Editing a nanobody against a fungal SUI1 domain

How does a protein grip a surface where charge and grease sit side by side? This site on a fungal SUI1 domain-containing protein mixes flexible lysines and a couple of acids with hydrophobic side chains from helices and loops. Charged groups are costly to pull out of water, while hydrophobic ones favor burial, and a binder has to accommodate both.

The target: MDPLTSASIDPFAEADEDTGETKQAQNYIHIRIQQRNGRKTLTTVQGLPKKFDQKKILKVIKKQFACNGTIVADSEMGEVIQLQGDQRKVVQEFLINKKEGLGLDAKTIKVHGF

The starting nanobody: DVQLVESGGGLVHPGGSLRLSCAASGRSISLYDMGWFRQAPGKDREFVAAILRSDGSTYYADSVQGRFTISRDNDKNSVYLQMNSLKPEDTAVYYCAAVPPLLRTDDKENYEYWGRGTQVTVSS

Modelled complex:
Amino acid sequence: MDPLTSASIDPFAEADEDTGETKQAQNYIHIRIQQRNGRKTLTTVQGLPKKFDQKKILKVIKKQFACNGTIVADSEMGEVIQLQGDQRKVVQEFLINKKEGLGLDAKTIKVHGF
Amino acid sequence: DVQLVESGGGLVHPGGSLRLSCAASGRSISLYDMGWFRQAPGKDREFVAAILRSDGSTYYADSVQGRFTISRDNDKNSVYLQMNSLKPEDTAVYYCAAVPPLLRTDDKENYEYWGRGTQVTVSS
Repeated sequence: MDPLTSASIDPFAEADEDTGETKQAQNYIHIRIQQRNGRKTLTTVQGLPKKFDQKKILKVIKKQFACNGTIVADSEMGEVIQLQGDQRKVVQEFLINKKEGLGLDAKTIKVHGF
Repeated sequence: DVQLVESGGGLVHPGGSLRLSCAASGRSISLYDMGWFRQAPGKDREFVAAILRSDGSTYYADSVQGRFTISRDNDKNSVYLQMNSLKPEDTAVYYCAAVPPLLRTDDKENYEYWGRGTQVTVSS
């Protein structure tokens, strides 16, 4: 019998790691692609740690990738960076780059879709 | 590593002015956003001002806006805080600090390098 069974108990302990080691309940940074009305592609970036200044990061990304973008507020996901086009690869590389980017651990980043 | 040494503190009467200097060594401050914090006795260290490496944009705590001016001189590897119209409430130890770019500059926990501080006392 599982005293914590019930999935009802822990909405924030998503099954995040299968090693059995619990470092902490780490939210991942999610890079997704989606299609807007009119079939234009967007890339979204969600879950950046609070220590980062998202407005400064967006400014760098727009200049470096020559793309349009904005930050939108979502009631469930917080602030989300939206970029025009499929920028998944270049954003992932920027988040990981230690010299010209944020230096994040690749294991904390999930790239969705293609 | 960056070593930071503040100077220019002292005793001054209300309404007076002081200019603090922060001399850096080890690495160029051109790699960092730079900030000033202060700590009054019995209180937590609080944000005063910051200046970005990217474009020199400046930010100020509300309590000092319009009275203090942060500036940087990358050639001299130095940061300055011009403090005008000083009030007794400005009495504190003032610290220079450096933070990597793209982090929030008003959060002391983001700053990697700190000076030892210089005392500013505003009293009659």

Numbering runs sequentially along each chain, not by an antibody scheme. All structures and binding changes here are computed predictions, not experimental observations.

At the start, the binder's D33 in CDR1 and D55 in CDR2 form salt bridges with the target's K56 and K59, while CDR3 lies along target residues K51 to D53. Edits always refer to the binder, and each mutant is compared with the parent sequence, the best design so far.

1. L52D, L102M and L103P together are predicted to be strongly deleterious. In the parent sequence, L52 of CDR2 rests on the target's K56, while CDR3's L102 and L103 cover its K51, F52, K56, I57 and L102. The mutant has no reliable pose. Proline could distort the loop, but the three edits cannot be separated.

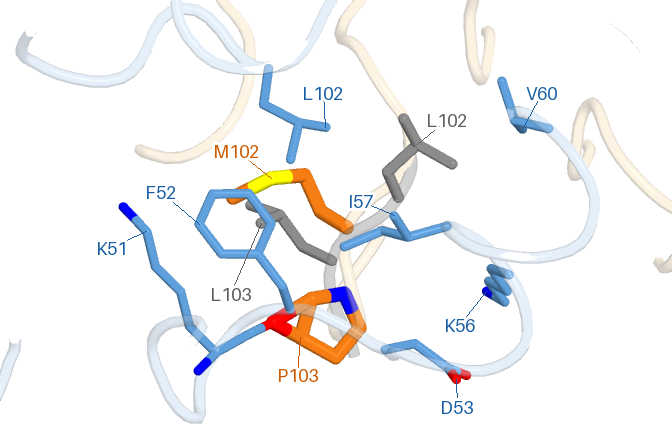
L102M and L103P, with old side chains in gray, new ones in orange and target residues, including K51, F52, K56 and I57, in blue. Here and below, any dashes link polar atoms that lie close in one sampled model; the text goes by what most predictions agree on, which may be fewer bonds.

2. L52F scores below the parent sequence. Phenylalanine leans on the target's K56 just as leucine does, so the contacts offer no explanation. The ring may simply add bulk without finding another partner.

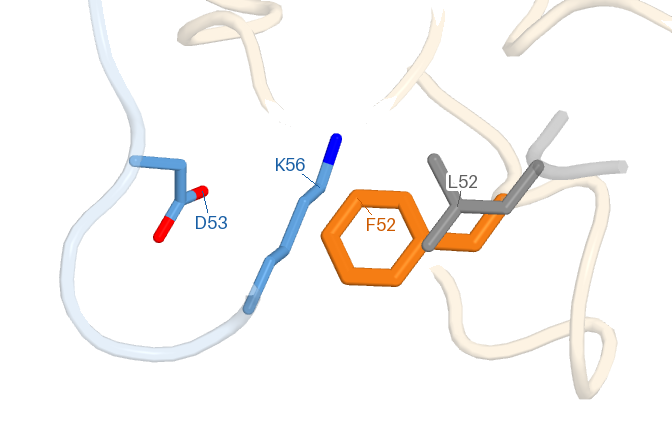
L52F beside the target's D53 and K56.

3. For D55W, L102Y and N110L, the predicted effect is negative. Y102 reaches further across the target, adding V60, F94, G101 and a hydrogen bond to the E100 backbone. However, W55 gives up the salt bridge to target K59 to lie on V60 and K63, and L110 in CDR3 trades a hydrogen bond to the target's K51 backbone for packing. The lost polar contacts may outweigh the gains.

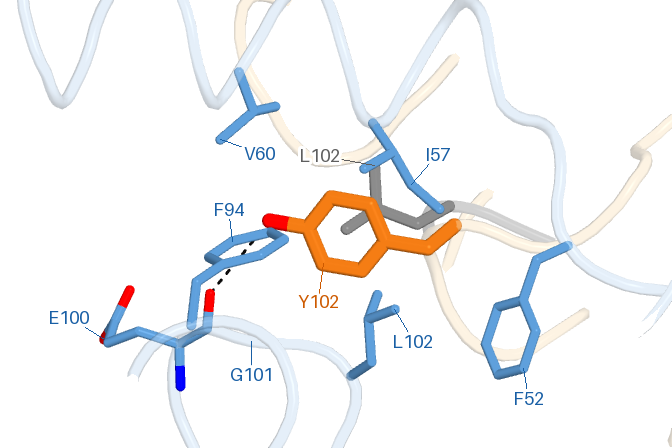
L102Y with the target's I57, V60, F94 and E100.

4. The mutant carrying D55N, L102F and L103D underperforms badly in silico. It yields no trustworthy pose. D55N removes the charge that pairs with target K59, and L103D puts a carboxylate where leucine covers target K51 and F52. Either could mask whatever F102 does.

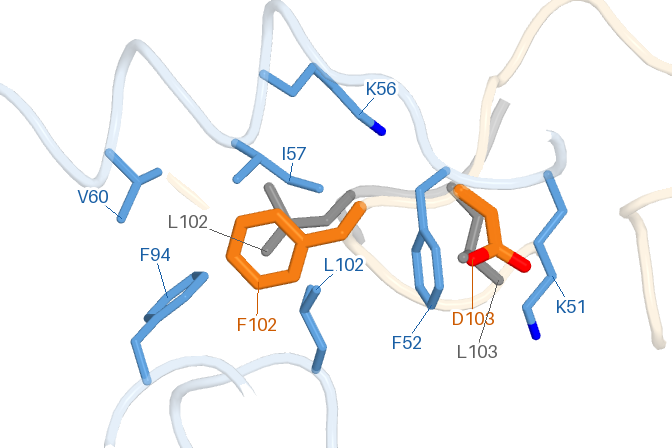
L102F and L103D near the target's K51, F52, I57 and F94.

5. L102I alone is predicted to be deleterious. Isoleucine keeps the main-chain hydrogen bond to target D53 and still touches the target's I57 and L102, but exchanges K56 for F52. Since the two side chains are isomers, shape is the likely issue: isoleucine branches closer to the backbone.

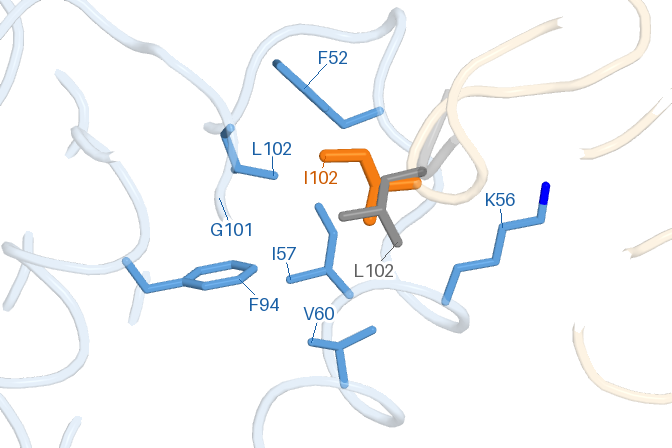
L102I among the target's F52, K56, I57 and L102.

6. P100K outperforms the parent sequence in silico and takes its place. Neither residue at this CDR3 position touches the target steadily, and the backbone of binder L103 even loses a hydrogen bond to target K56. The contacts do not explain the gain, though removing a proline might let the loop settle differently.

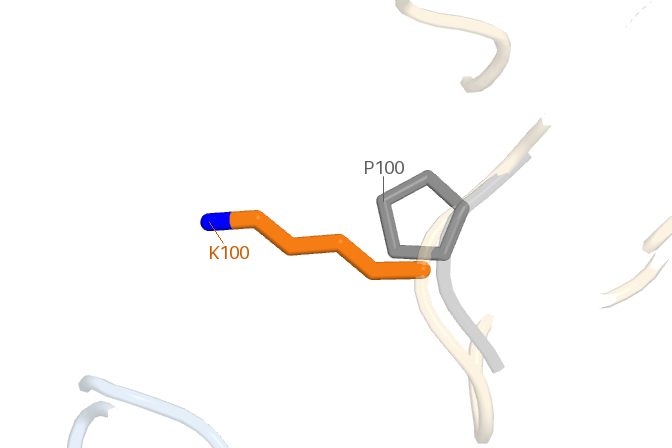
P100K, with no target residue close enough to be drawn.

7. The combination of L52D, L102F and Y113R is predicted to be beneficial, and all three join K100 in the parent sequence. D52 replaces simple packing on target K56 with a salt bridge, and the binder's D33 regains its own bridge to that lysine. F102 leaves K56 and spreads over the target's I57, V60, F94, G101 and L102. Position 113 in CDR3 makes no lasting contact before or after. Acids around the lysine and a ring on the hydrophobic patch make chemical sense, although no single edit can claim the gain.

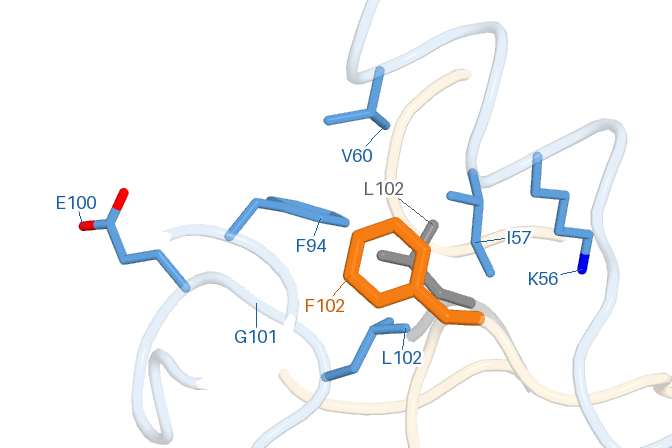
L102F with the target's I57, V60, F94, G101 and L102.

8. L103E scores far below the parent sequence. Glutamate still lies against the target's K51 and F52, and adds a salt bridge to K51. That ion pair probably cannot repay the cost of partly burying a charge next to an aromatic ring.

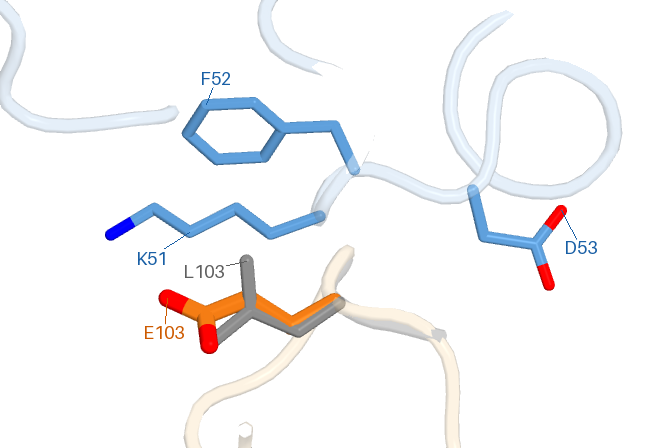
L103E beside the target's K51, F52 and D53.

9. N110L is predicted to be neutral, so N110 stays. Leucine packs against target K51 where asparagine hydrogen-bonds to its backbone. Elsewhere, the binder's R53, S57 and L103 gain polar contacts with the target's E100, K59 and K56, respectively, without any net benefit. The asparagine's hydrogen bond appears replaceable.

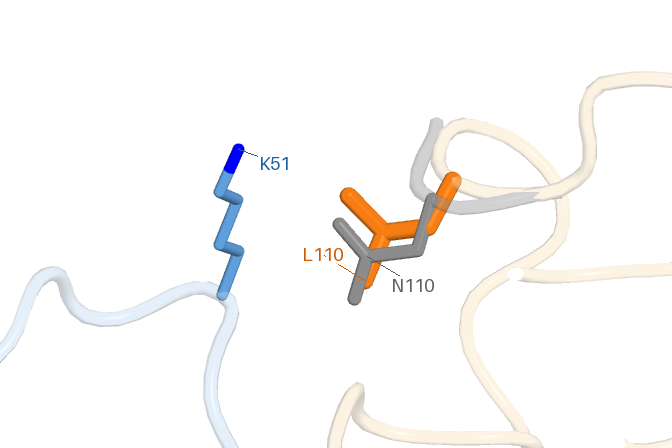
N110L next to the target's K51.

10. D52T, D55N and F102L have a large negative predicted effect. T52 only grazes target K56, and N55 loses hold of target K59. Leucine at 102 returns to K56 and gives up the target's V60, F94 and G101. Two salt bridges and much of the hydrophobic cover vanish together, so their shares are unknown.

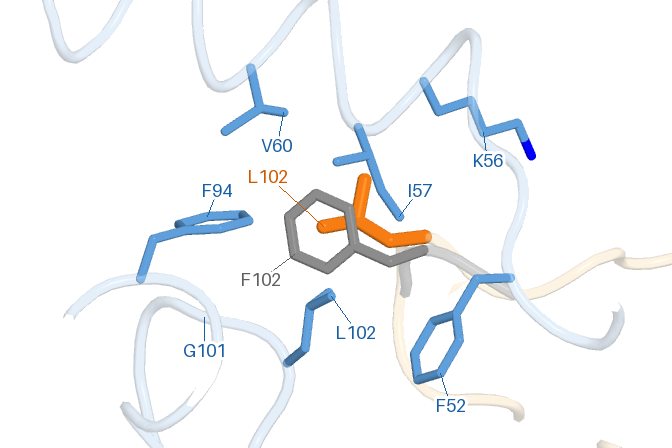
F102L among the target's K56, I57, V60 and F94.

11. Y59F, in CDR2, scores level with the parent sequence and is not kept. Tyrosine touches target K56, whereas phenylalanine has no steady partner, and the binder's F102 picks up contact with that lysine. The hydroxyl seems to contribute little.

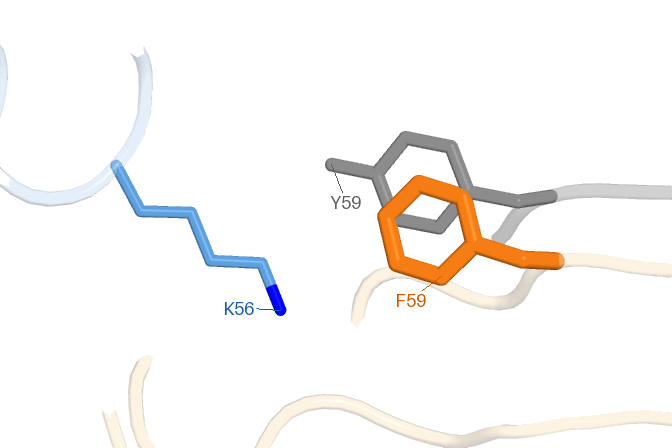
Y59F near the target's K56.

12. Together, D52W, Y59R and F102W are predicted to be highly deleterious. W52 packs on target K56 in place of a salt bridge, and R59 leaves K56 to pair with target D53. W102 still covers the hydrophobic patch, adding target F52 and a hydrogen bond to the G101 backbone. Losing an acid and adding a positive charge near K56 may be the problem, but crowding by the tryptophans is also possible.

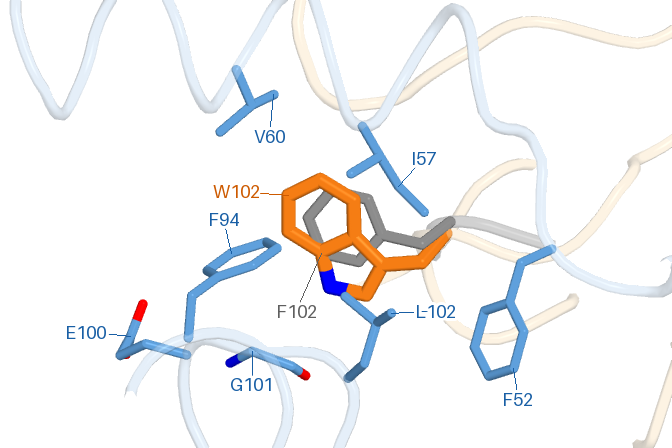
F102W with the target's F52, I57, V60, F94 and G101.

13. N110D underperforms by a wide margin in silico, with no dependable pose. Asparagine's amide can donate a hydrogen bond to the target's K51 backbone, which aspartate cannot. Yet leucine cannot either and is tolerated, so the likelier cause is a negative charge placed near a backbone carbonyl.

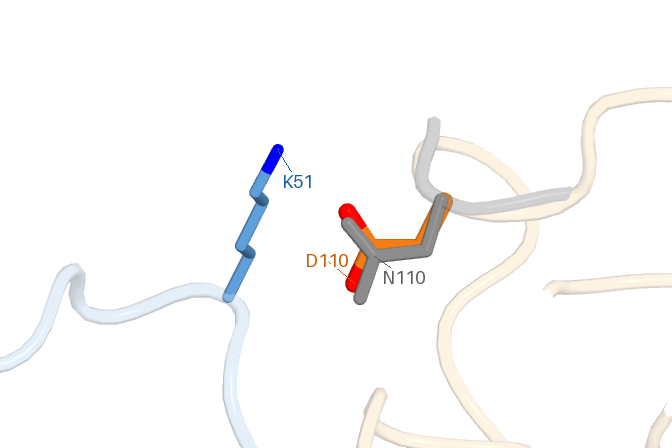
N110D next to the target's K51.

14. For D33L, the predicted effect is strongly negative. The edit removes one of the two acids paired with target K56, and the model no longer places the binder with confidence. Binder D52 apparently cannot make up for the loss, suggesting that this CDR1 aspartate is an anchor.

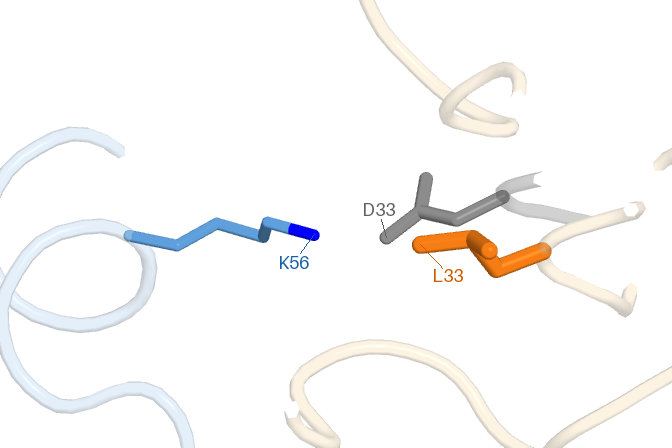
D33L beside the target's K56.

15. D52N, L103N and T105A jointly score well below the parent sequence, and no clear pose emerges. The edits neutralize the other acid at target K56, put a polar amide where leucine meets target K51 and F52, and trim a CDR3 threonine that only brushes K56. The first two are the more plausible causes, though neither is isolated.

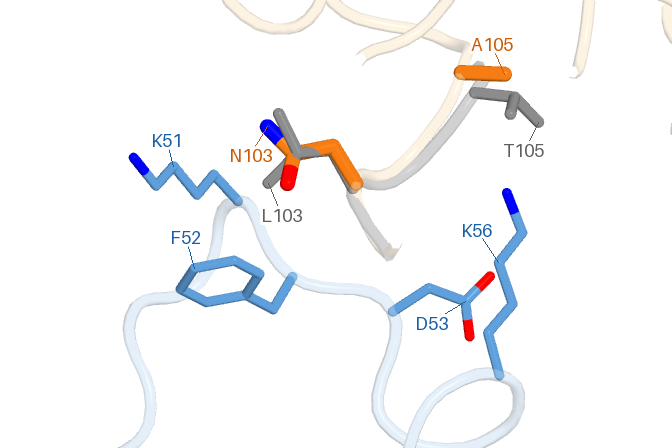
L103N and T105A near the target's K51, F52, D53 and K56.

16. F102I is predicted to be severely deleterious. The main-chain hydrogen bond to target D53 survives, but isoleucine packs only on the target's F52 and L102, losing I57, V60, F94 and G101. This single edit suggests that hydrophobicity is not enough here, and that the side chain also needs reach.

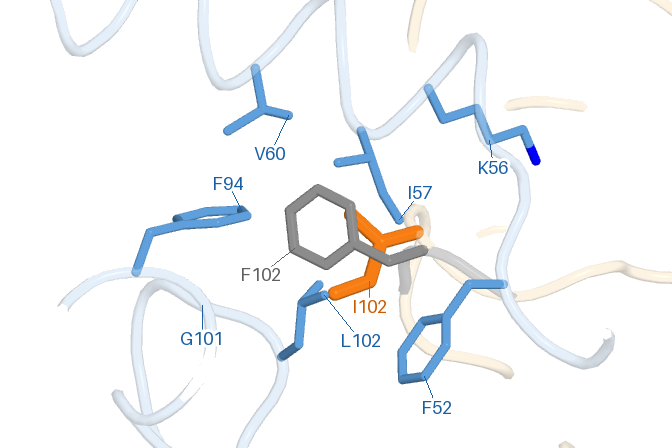
F102I among the target's F52, I57, V60, F94 and L102.

17. With D55E, R104N and N110R, the mutant scores far below the parent sequence and lacks a convincing pose. E55 lengthens the acid facing target K59. N104 replaces a CDR3 arginine that lies on target D53 and bonds main chain to main chain with K51, while R110 brings positive charge toward that lysine. Any of these could contribute.

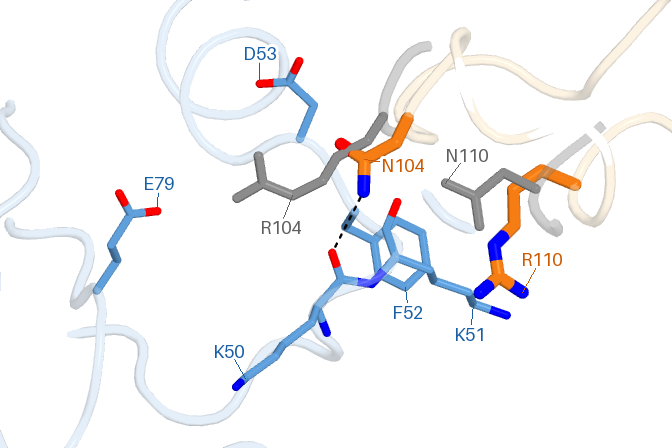
R104N and N110R near the target's K50, K51, D53 and E79.

18. R104V, T105P and N110S also have a large negative predicted effect. No reliable pose is found, so the new contacts are unknown. Valine and proline both restrict the backbone and might disturb its pairing with target K51, while serine may be too short to reach that residue as N110 does.

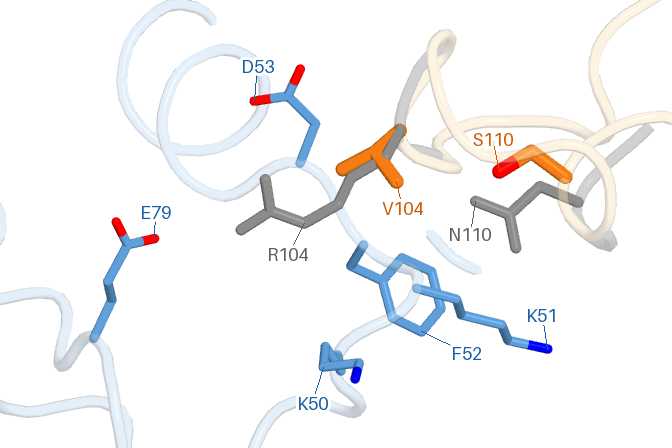
R104V and N110S, laid onto the parent sequence's pose, near the target's K50, K51 and D53.

19. R104Y underperforms in silico. Tyrosine keeps the main-chain bond to target K51 and the contact with D53, and adds packing on K51 and F52, but the binder's N110 loses its hydrogen bond. The extra packing does not pay off, perhaps because arginine's charge better suits the acidic D53.

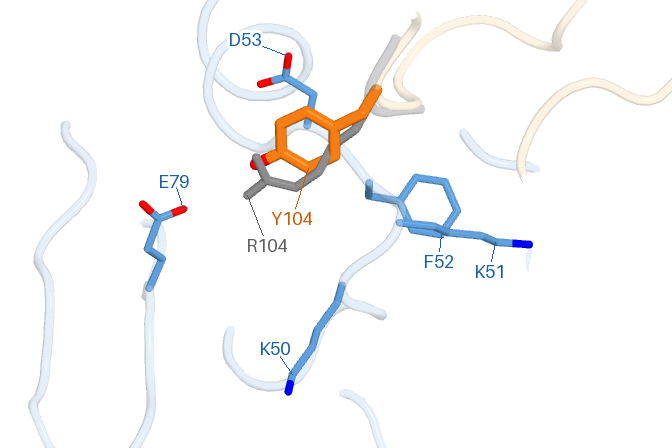
R104Y with the target's K51, F52 and D53.

The best design overall is mutant 7, which carries L52D, P100K, L102F and Y113R. It scores far above the starting nanobody, and its predicted interface is moderately confident.

Its sequence: DVQLVESGGGLVHPGGSLRLSCAASGRSISLYDMGWFRQAPGKDREFVAAIDRSDGSTYYADSVQGRFTISRDNDKNSVYLQMNSLKPEDTAVYYCAAVKPFLRTDDKENYERWGRGTQVTVSS

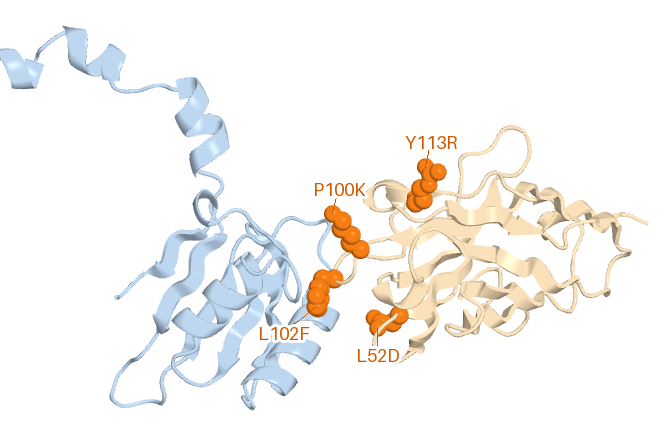
The whole final complex, with the target in pale blue, the binder in pale orange and side chains that differ from the start as orange spheres.

So what does this target want? The predictions favor acids facing its helical lysines: binder D33 and D52 at K56, and binder D55 at K59, with only D33 tested by removing the acid alone. They favor phenylalanine at binder position 102, spanning the target's I57, V60, F94, G101 and L102, and leucine at 103 against K51 and F52. Arginine is preferred at 104, and the main chain at 102 and 104 pairs with the target's D53 and K51. Lysine at 100 is favored for reasons the contacts leave open, and Y59 and N110 each tolerate an uncharged hydrophobic replacement.

The predictions argue against isoleucine at binder position 102, an aromatic ring at 52 or 104, and acids at 103 or 110. A nearby lysine does not by itself justify a negative charge, and added contacts help little if their chemistry is a poor match.